Student: The target is a response regulatory domain-containing protein from Micrococcales.

Target sequence: MTSARTAVIIEDDQDIRELLTIILGQSGYEVHAAETGMAGVDAVRLHRPALVTVDVGLPDMDGFEVTERIRPLCQSHIIMLTARSGEMDTVTGLEAGADEYLTKPFRAHELRARVEALAAREVPEDA

Starting nanobody, numbered sequentially: QVQLQESGGGLVQPGGSLRLSCAASGRTYGIILDSWFRQAPGKEREFVAVANAATGEAFYADSVQGRFTVSRDDAKNTVYLQMNSLKPEDTAVYYCAIVIEDEDGLLHLYWGQGTQVTVSA

This is the structural model for those sequences.
């Protein structure tokens, strides 16, 4: 009996997957990780997560394609992750269906604030 | 620049208890999250638990919920994992991992070397 929220992390770098697992776990998410874009699409279909993180650089497809594939499958909040060095394609990520864009390496306050804001919105307090 | 050393592993019967320790040394300013992972033979390393280093609020993998507890002794810069009601499927190398926020606000993840826990019927 729990309202535990689920998250899917789509990221091929093990250290980043584990860091995100720790941070999202700290925010109360049940975390499922995928190492490839297609495994990520399958995980989203299976788990129907509240939150998805999608790395732009994946071994089998780019994260924009992943985002386009998962957007119609779910009403999840989608955060795309990218490396700082030379890509700021926020417009492309939003056009693919992402809700937010975040640059690696992560700042603690930035990541936690976004995750906590999502958790608050999932509480039924609409008025 | 941060070293983590786990201890407390060993052989225990099903239903038994163990307490793991993770002592942090070196440049330990800015620790924000304490966590534990484990890796069974032939499997990928999996999440076990995480706690906020300041408040102690903790979250656990479903497989250990209600049996494991994370705690911290700030004075000793040591994180603990109390493991009760151990099962053979808890057999693994256990790793502590901490997240540090540096002066620029960036996150860094550091791992210990691991300690073996064996639960044998």
């Amino acid at each position: 009996m729990t309202s535990a929220r689920t998250a899917v992390i789509i990221e091929d770098d093990q250290d980043i997957r584990e860091l995100l697992t720790i941070i999202l776990g700290q925010s109360g998410y049940e975390v499922h990780a995928a190492e490839t874009g297609m495994a990520g699409v399958d995980a989203v279909r299976l788990h129907r997560p509240a939150l998805v993180t999608v790395d732009v650089g994946l071994p089998d497809m780019d994260g924009f394609e992943v985002t386009e594939r998962i957007r119609p499958l779910c009403q999840s909040h989608i955060i795309m992750l990218t490396a700082r060095s030379g890509e700021m394609d926020t417009v492309t990520g939003l056009e693919a269906g992402a809700d937010e864009y975040l640059t690696k390496p992560f700042r603690a306050h930035e990541l936690r604030a976004r995750v906590e804001a999502l958790a608050a919105r999932e509480v039924p307090e609409d008025a | 620049q941060v070293q983590l050393q786990e201890s407390g592993g060993g052989l225990v019967q099903p239903g038994g208890s163990l307490r793991l320790s993770c002592a942090a040394s070196g440049r330990t300013y800015g620790i924000i999250l304490d966590s534990w992972f484990r890796q069974a033979p032939g499997k990928e390393r999996e999440f076990v638990a995480v706690a906020n280093a300041a408040t102690g609020e903790a979250f656990y993998a479903d497989s250990v919920q209600g049996r494991f507890t994370v705690s911290r002794d700030d004075a000793k810069n040591t994180v603990y994992l109390q493991m009760n009601s151990l099962k053979p499927e808890d057999t693994a190398v256990y790793y502590c991992a901490i997240v540090i926020e540096d002066e620029d606000g960036l996150l860094h993840l550091y791992w210990g070397q691991g300690t073996q826990v064996t639960v044998s019927a």

Tutor: All structures and outcomes here are computed rather than measured, so real binding may differ.

Student: If the starting design acquires L33W, S35V and G105S, which way does binding move?

Tutor: Sharply downward, most likely. In CDR1, L33 rests against the target's helical I22, I23 and Q26, and S35 against I22. In CDR3, G105 makes a backbone hydrogen bond with target A108. The variant has no reliable predicted placement; crowding is plausible, but no single mutation can be blamed.

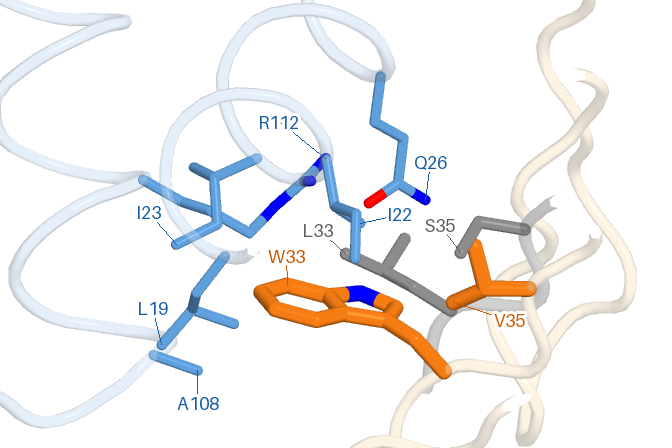
L33W and S35V near target I22, I23 and Q26, with old side chains gray, new ones orange and target residues blue. The close-ups each come from a single predicted structure, whose polar contacts are dashed; some don't hold up in repeat predictions, and the text doesn't count them.

Student: How would binding shift with I32A, A58G and I100A?

Tutor: It would probably strengthen, so this variant becomes the template, the design we build on. CDR1's I32 grazes target A108 and R112, whereas A32 grazes Q26. Positions 58 in CDR2 and 100 in CDR3 make no lasting contact either way. Elsewhere, binder A53 gains a backbone hydrogen bond with target Q26, F59 trades target Q26 and G28 for E30 and V31, and V50 leaves target I22. Smaller side chains may let the loops settle differently.

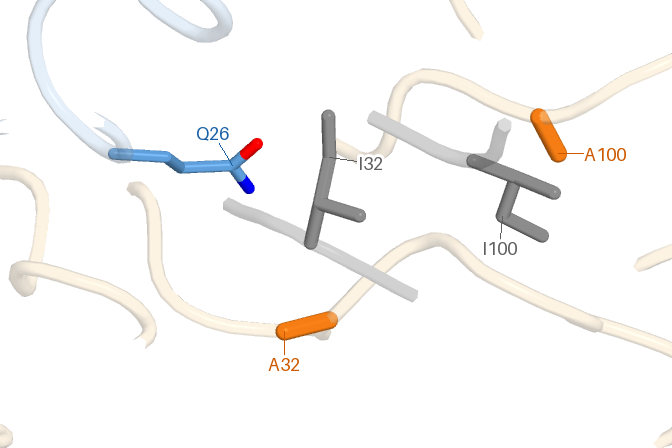
I32A and I100A with target Q26, the old binder overlaid on the new pose.

Student: How does a variant with N52V and L106R compare with the template?

Tutor: It probably underperforms badly. CDR2's N52 skims target G25 through G28, and valine settles against G28. CDR3's L106 lies against target P105 and R107; arginine keeps P105 but brings its positive charge near R107, and the pose shifts. Repulsion may contribute.

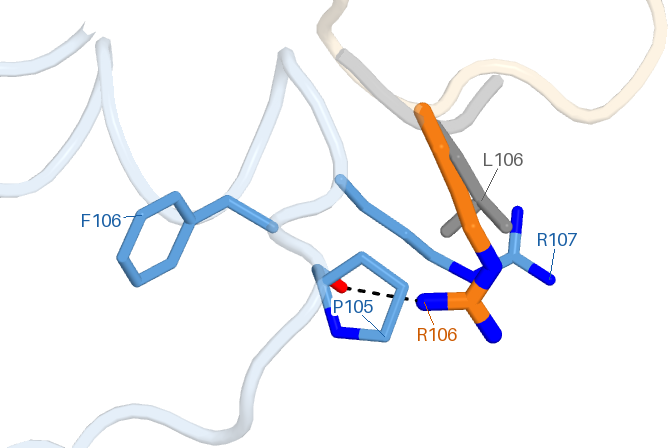
L106R beside target P105, F106 and R107.

Student: Suppose V99L, L106Y and L107K are present. Is this a poorer binder?

Tutor: Yes, a far poorer one is predicted, with no dependable pose. In the template's CDR3, V99 meets target L19, I22 and I23, while L107 meets target R107, A108 and L111. Lysine's charge may be costly on this largely hydrophobic surface, though the larger residues at 99 and 106 could also interfere.

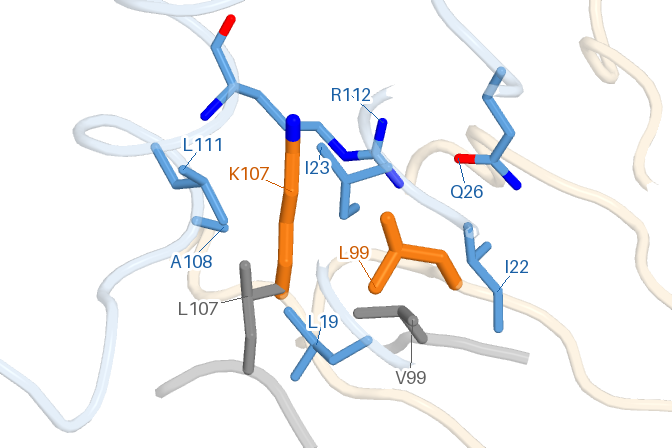
L107K and V99L overlaid on the earlier pose, near target L19, I22, I23 and L111.

Student: Should I prioritize I31Q with L109W?

Tutor: No, predicted binding falls steeply. CDR1's I31 touches target R112, and CDR3's L109 touches target E18. The variant's placement is uncertain, so I can only infer that tryptophan is too bulky or that glutamine sacrifices useful packing.

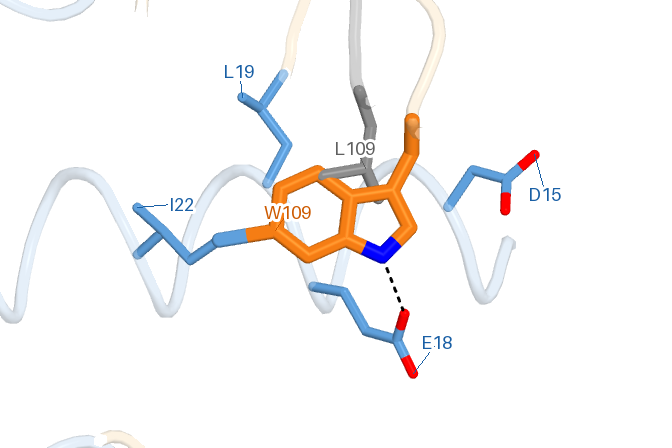
L109W near target D15, E18, L19 and I22.

Student: If the template acquires E101D and D102T, where does binding go?

Tutor: Upward, most likely, making this the new template. In CDR3, position 101 touches target A108 before and after, and 102 has no regular contact. Binder V99 gains a hydrogen bond from its backbone to target R112. The shorter acid or the removed charge may help seat the loop.

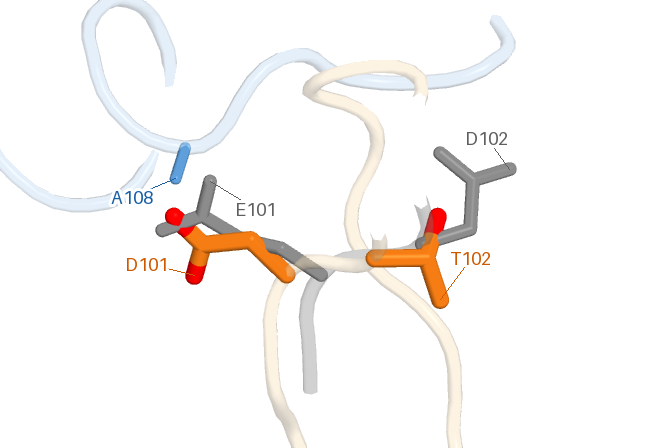
E101D and D102T with target A108.

Student: How would binding respond to D101N and L107P?

Tutor: It would likely weaken greatly, and no convincing pose emerges. Binder L107 shares a backbone hydrogen bond with target F106. Proline lacks an amide hydrogen and constrains the loop, which could break that pairing. D101N also removes a charge beside target A108.

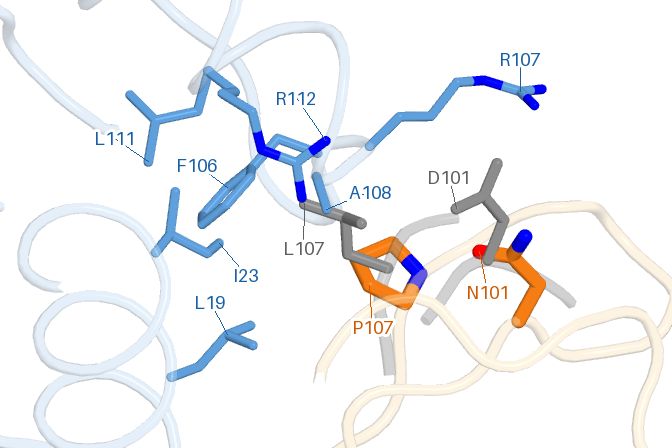
L107P and D101N near target F106, A108 and L111.

Student: How do D34Q and L106Y measure up against the template?

Tutor: They probably fall far short. CDR1's D34 hydrogen-bonds to target Q26, while glutamine loses steady contact. Tyrosine adds contact with target F106 and a hydrogen bond to R107, yet the binder loses V99's bond to target R112 and E44's salt bridge to target R17. The losses may outweigh the gains.

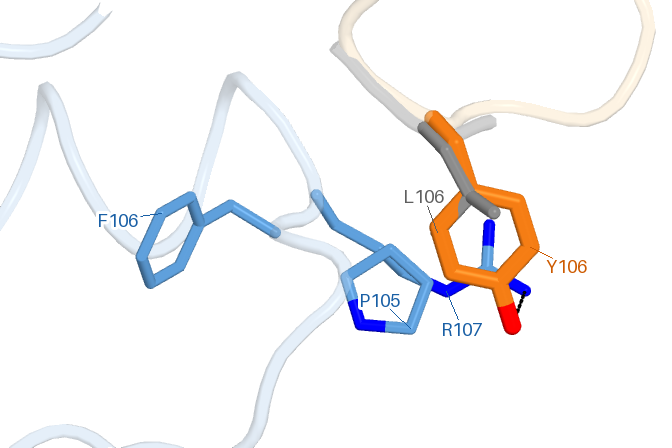
L106Y beside target P105, F106 and R107.

Student: Suppose we have A53Q, L107V and L109H. Does binding suffer?

Tutor: Yes, severely, by prediction. In the template, CDR2's A53 sits against target Q26, L107 spans target F106, R107, A108 and L111, and L109 meets target E18. The variant cannot be placed reliably. Valine may lack leucine's reach, but all three mutations alter contact sites.

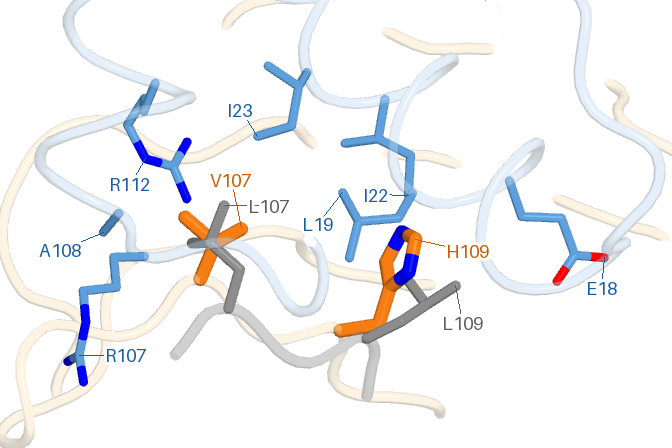
L107V and L109H overlaid on the earlier pose, near target E18, L19 and A108.

Student: Does G105E with L109Y deserve priority?

Tutor: No, expected binding drops sharply, leaving the pose unresolved. Glycine may permit the turn that bonds the binder's backbone to target A108, and tyrosine may crowd target E18. Both ideas fit the earlier G105S and L109W variants, though neither is isolated.

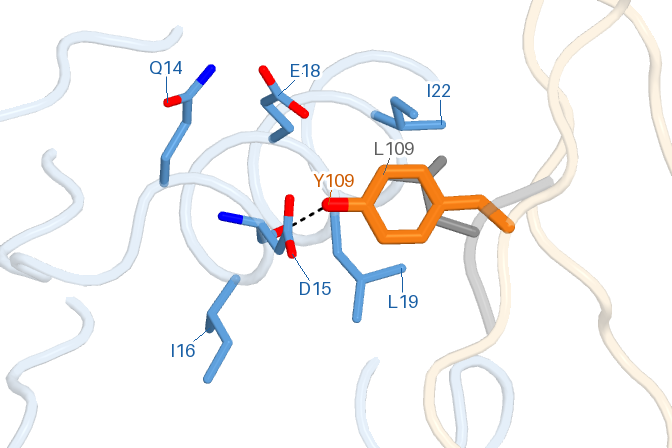
L109Y near target D15, E18, L19 and I22.

Student: With F59G, D101L and D104Y, which direction does binding take?

Tutor: Far downward, most likely, and in a different pose. Binder position 59 gives up target E30 and V31 and merely brushes M88, while 101 leaves target A108. In CDR3, 104 exchanges its backbone bond to target R107 for contact with A113, R114 and A117. Losing several anchors may explain the move.

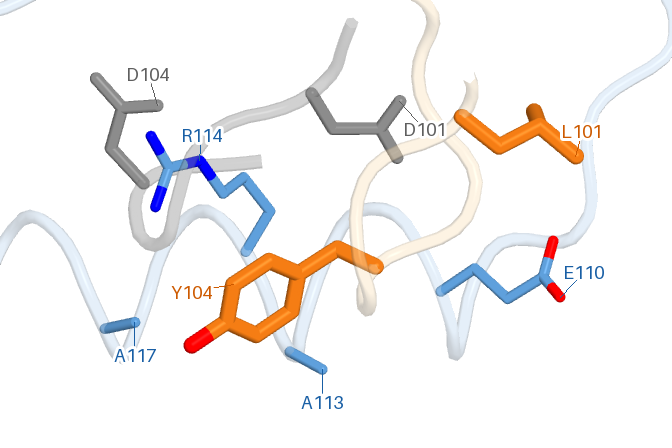
D104Y and D101L with target A113, R114 and A117, the old binder overlaid on the new pose.

Student: How would binding change with F59Y and L107F?

Tutor: It would likely weaken a great deal. Tyrosine gains a hydrogen bond to target V31's backbone. Phenylalanine reaches target L19 and I23 but loses L111 and the F106 backbone bond, while binder V99 loses target I23 and R112. The rigid ring may displace CDR3.

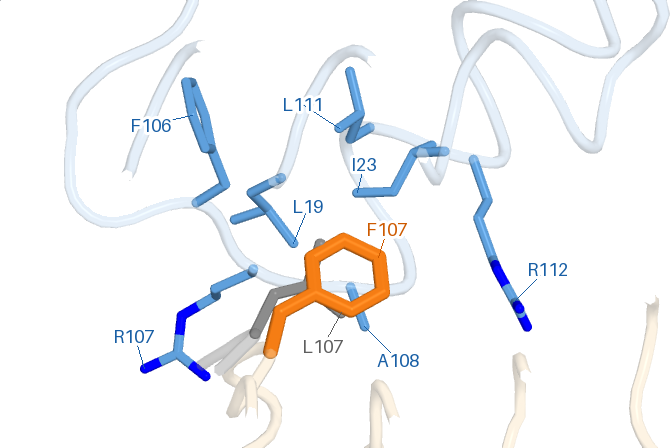
L107F among target L19, I23, F106 and L111.

Student: How do you rate G30S, D101E and L106E against the template?

Tutor: They probably underperform by a wide margin. CDR1's position 30 has no steady contact either way, and 101, restored to glutamate, still touches target A108. E106 keeps target P105 but loses R107 despite their opposite charges, suggesting that leucine's packing is more useful here.

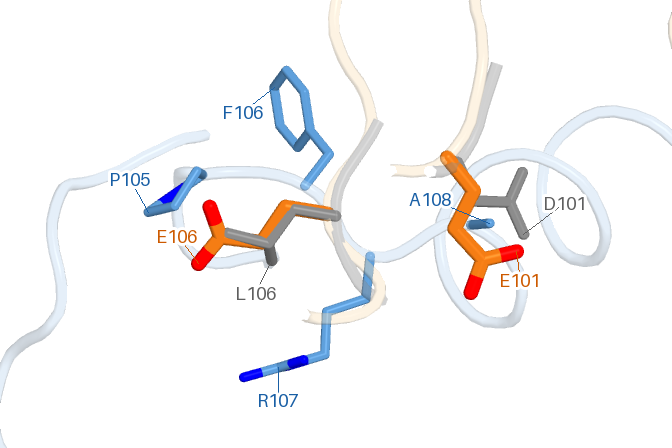
L106E and D101E near target P105, R107 and A108.

Student: Suppose the template carries D34Y and L107P. Is it poorer?

Tutor: Yes, probably much poorer, with no trustworthy pose. Proline again threatens the backbone bond to target F106, and a bulky tyrosine may be unable to reproduce aspartate's bond to target Q26.

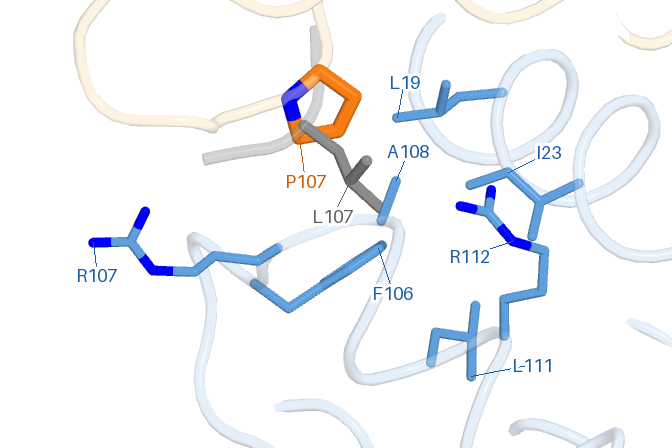
L107P near target F106, R107, A108 and L111.

Student: Should I favor D34N, S35T and L107M?

Tutor: No, modelled binding falls heavily, conservative as they look. N34 touches target Q26 without the hydrogen bond, and T35 still meets target I22. M107 adds target L19 and I23 but loses the backbone bond to F106, and binder D104 loses its bond to target R107. A new salt bridge from binder D101 to target R112 apparently cannot compensate.

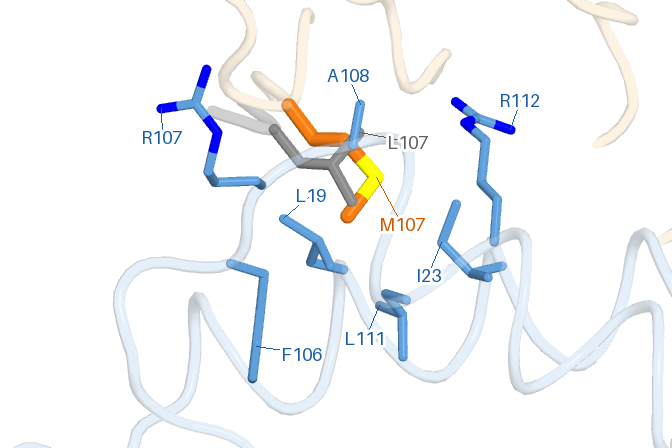
L107M among target L19, I23, F106 and L111.

Student: If we introduce N52D, D101R and L107V, which way does binding move?

Tutor: Steeply downward, most likely, with no settled placement. Aspartate adds charge where N52 skims the target, arginine at 101 might repel target R112, and valine shortens the side chain that reaches target L111. Any could contribute.

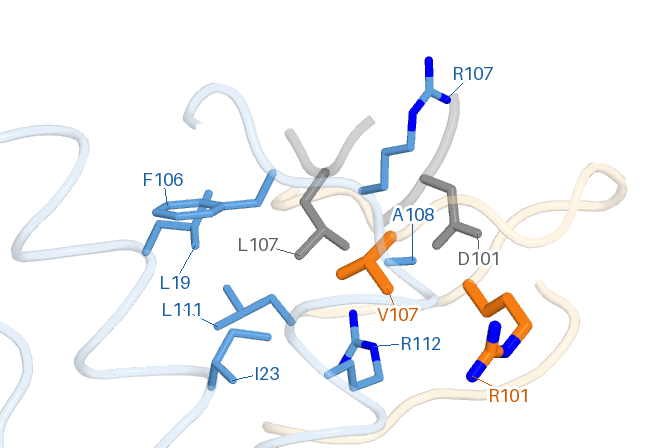
L107V and D101R overlaid on the earlier pose, near target A108, L111 and R112.

Student: How would binding shift with A51N and L106F?

Tutor: It would likely weaken. CDR2's position 51 only grazes target Q26 in both forms. Phenylalanine keeps target P105 and R107 and adds target F106, but binder G105 loses its backbone bond with target A108, which may matter more.

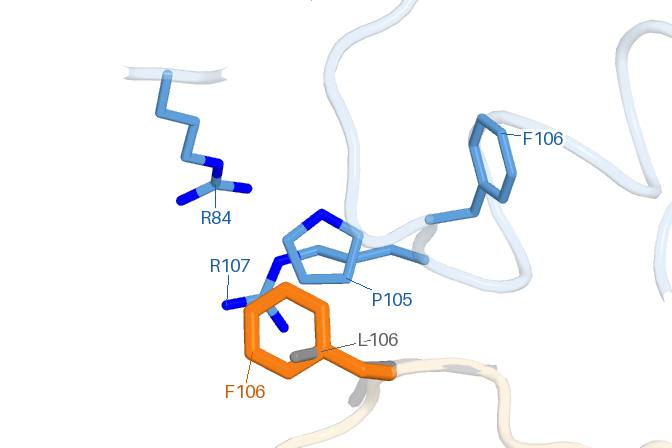
L106F beside target P105, F106 and R107.

Student: Which design comes out best overall?

Tutor: The one carrying I32A, A58G, I100A, E101D and D102T, predicted to bind far better than the start.

Its sequence: QVQLQESGGGLVQPGGSLRLSCAASGRTYGIALDSWFRQAPGKEREFVAVANAATGEGFYADSVQGRFTVSRDDAKNTVYLQMNSLKPEDTAVYYCAIVADTEDGLLHLYWGQGTQVTVSA

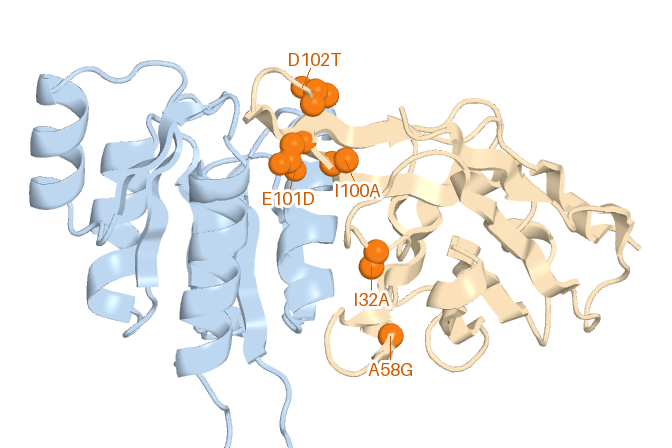
The final complex, with the target pale blue, the binder pale orange and side chains that differ from the start as orange spheres.

Student: So what does this target want from a binder?

Tutor: The predictions favor a CDR3 whose backbone, at D104, G105 and L107, bonds to the target's F106 to A108 stretch. They favor keeping glycine at 105, leucines at 106, 107 and 109, and valine at 99 against target L19, I22 and I23. Small residues at 32, 58 and 100 help as a group, as does D101 with T102.

Binder D34 and A53 hydrogen-bond to target Q26, and aromatic F59 covers target E30 and V31. The framework contributes contacts too, though no variant tests them: F37, F47 and W111 lie along the target's helix, E44 pairs with target R17, and R45 with target D15 and E18.

The predictions discourage replacing binder L107 or D34, putting charges or rings at 106 or rings at 109, and trading backbone hydrogen bonds for extra side-chain contact. Because the mutations come in groups, each single-position preference remains an inference.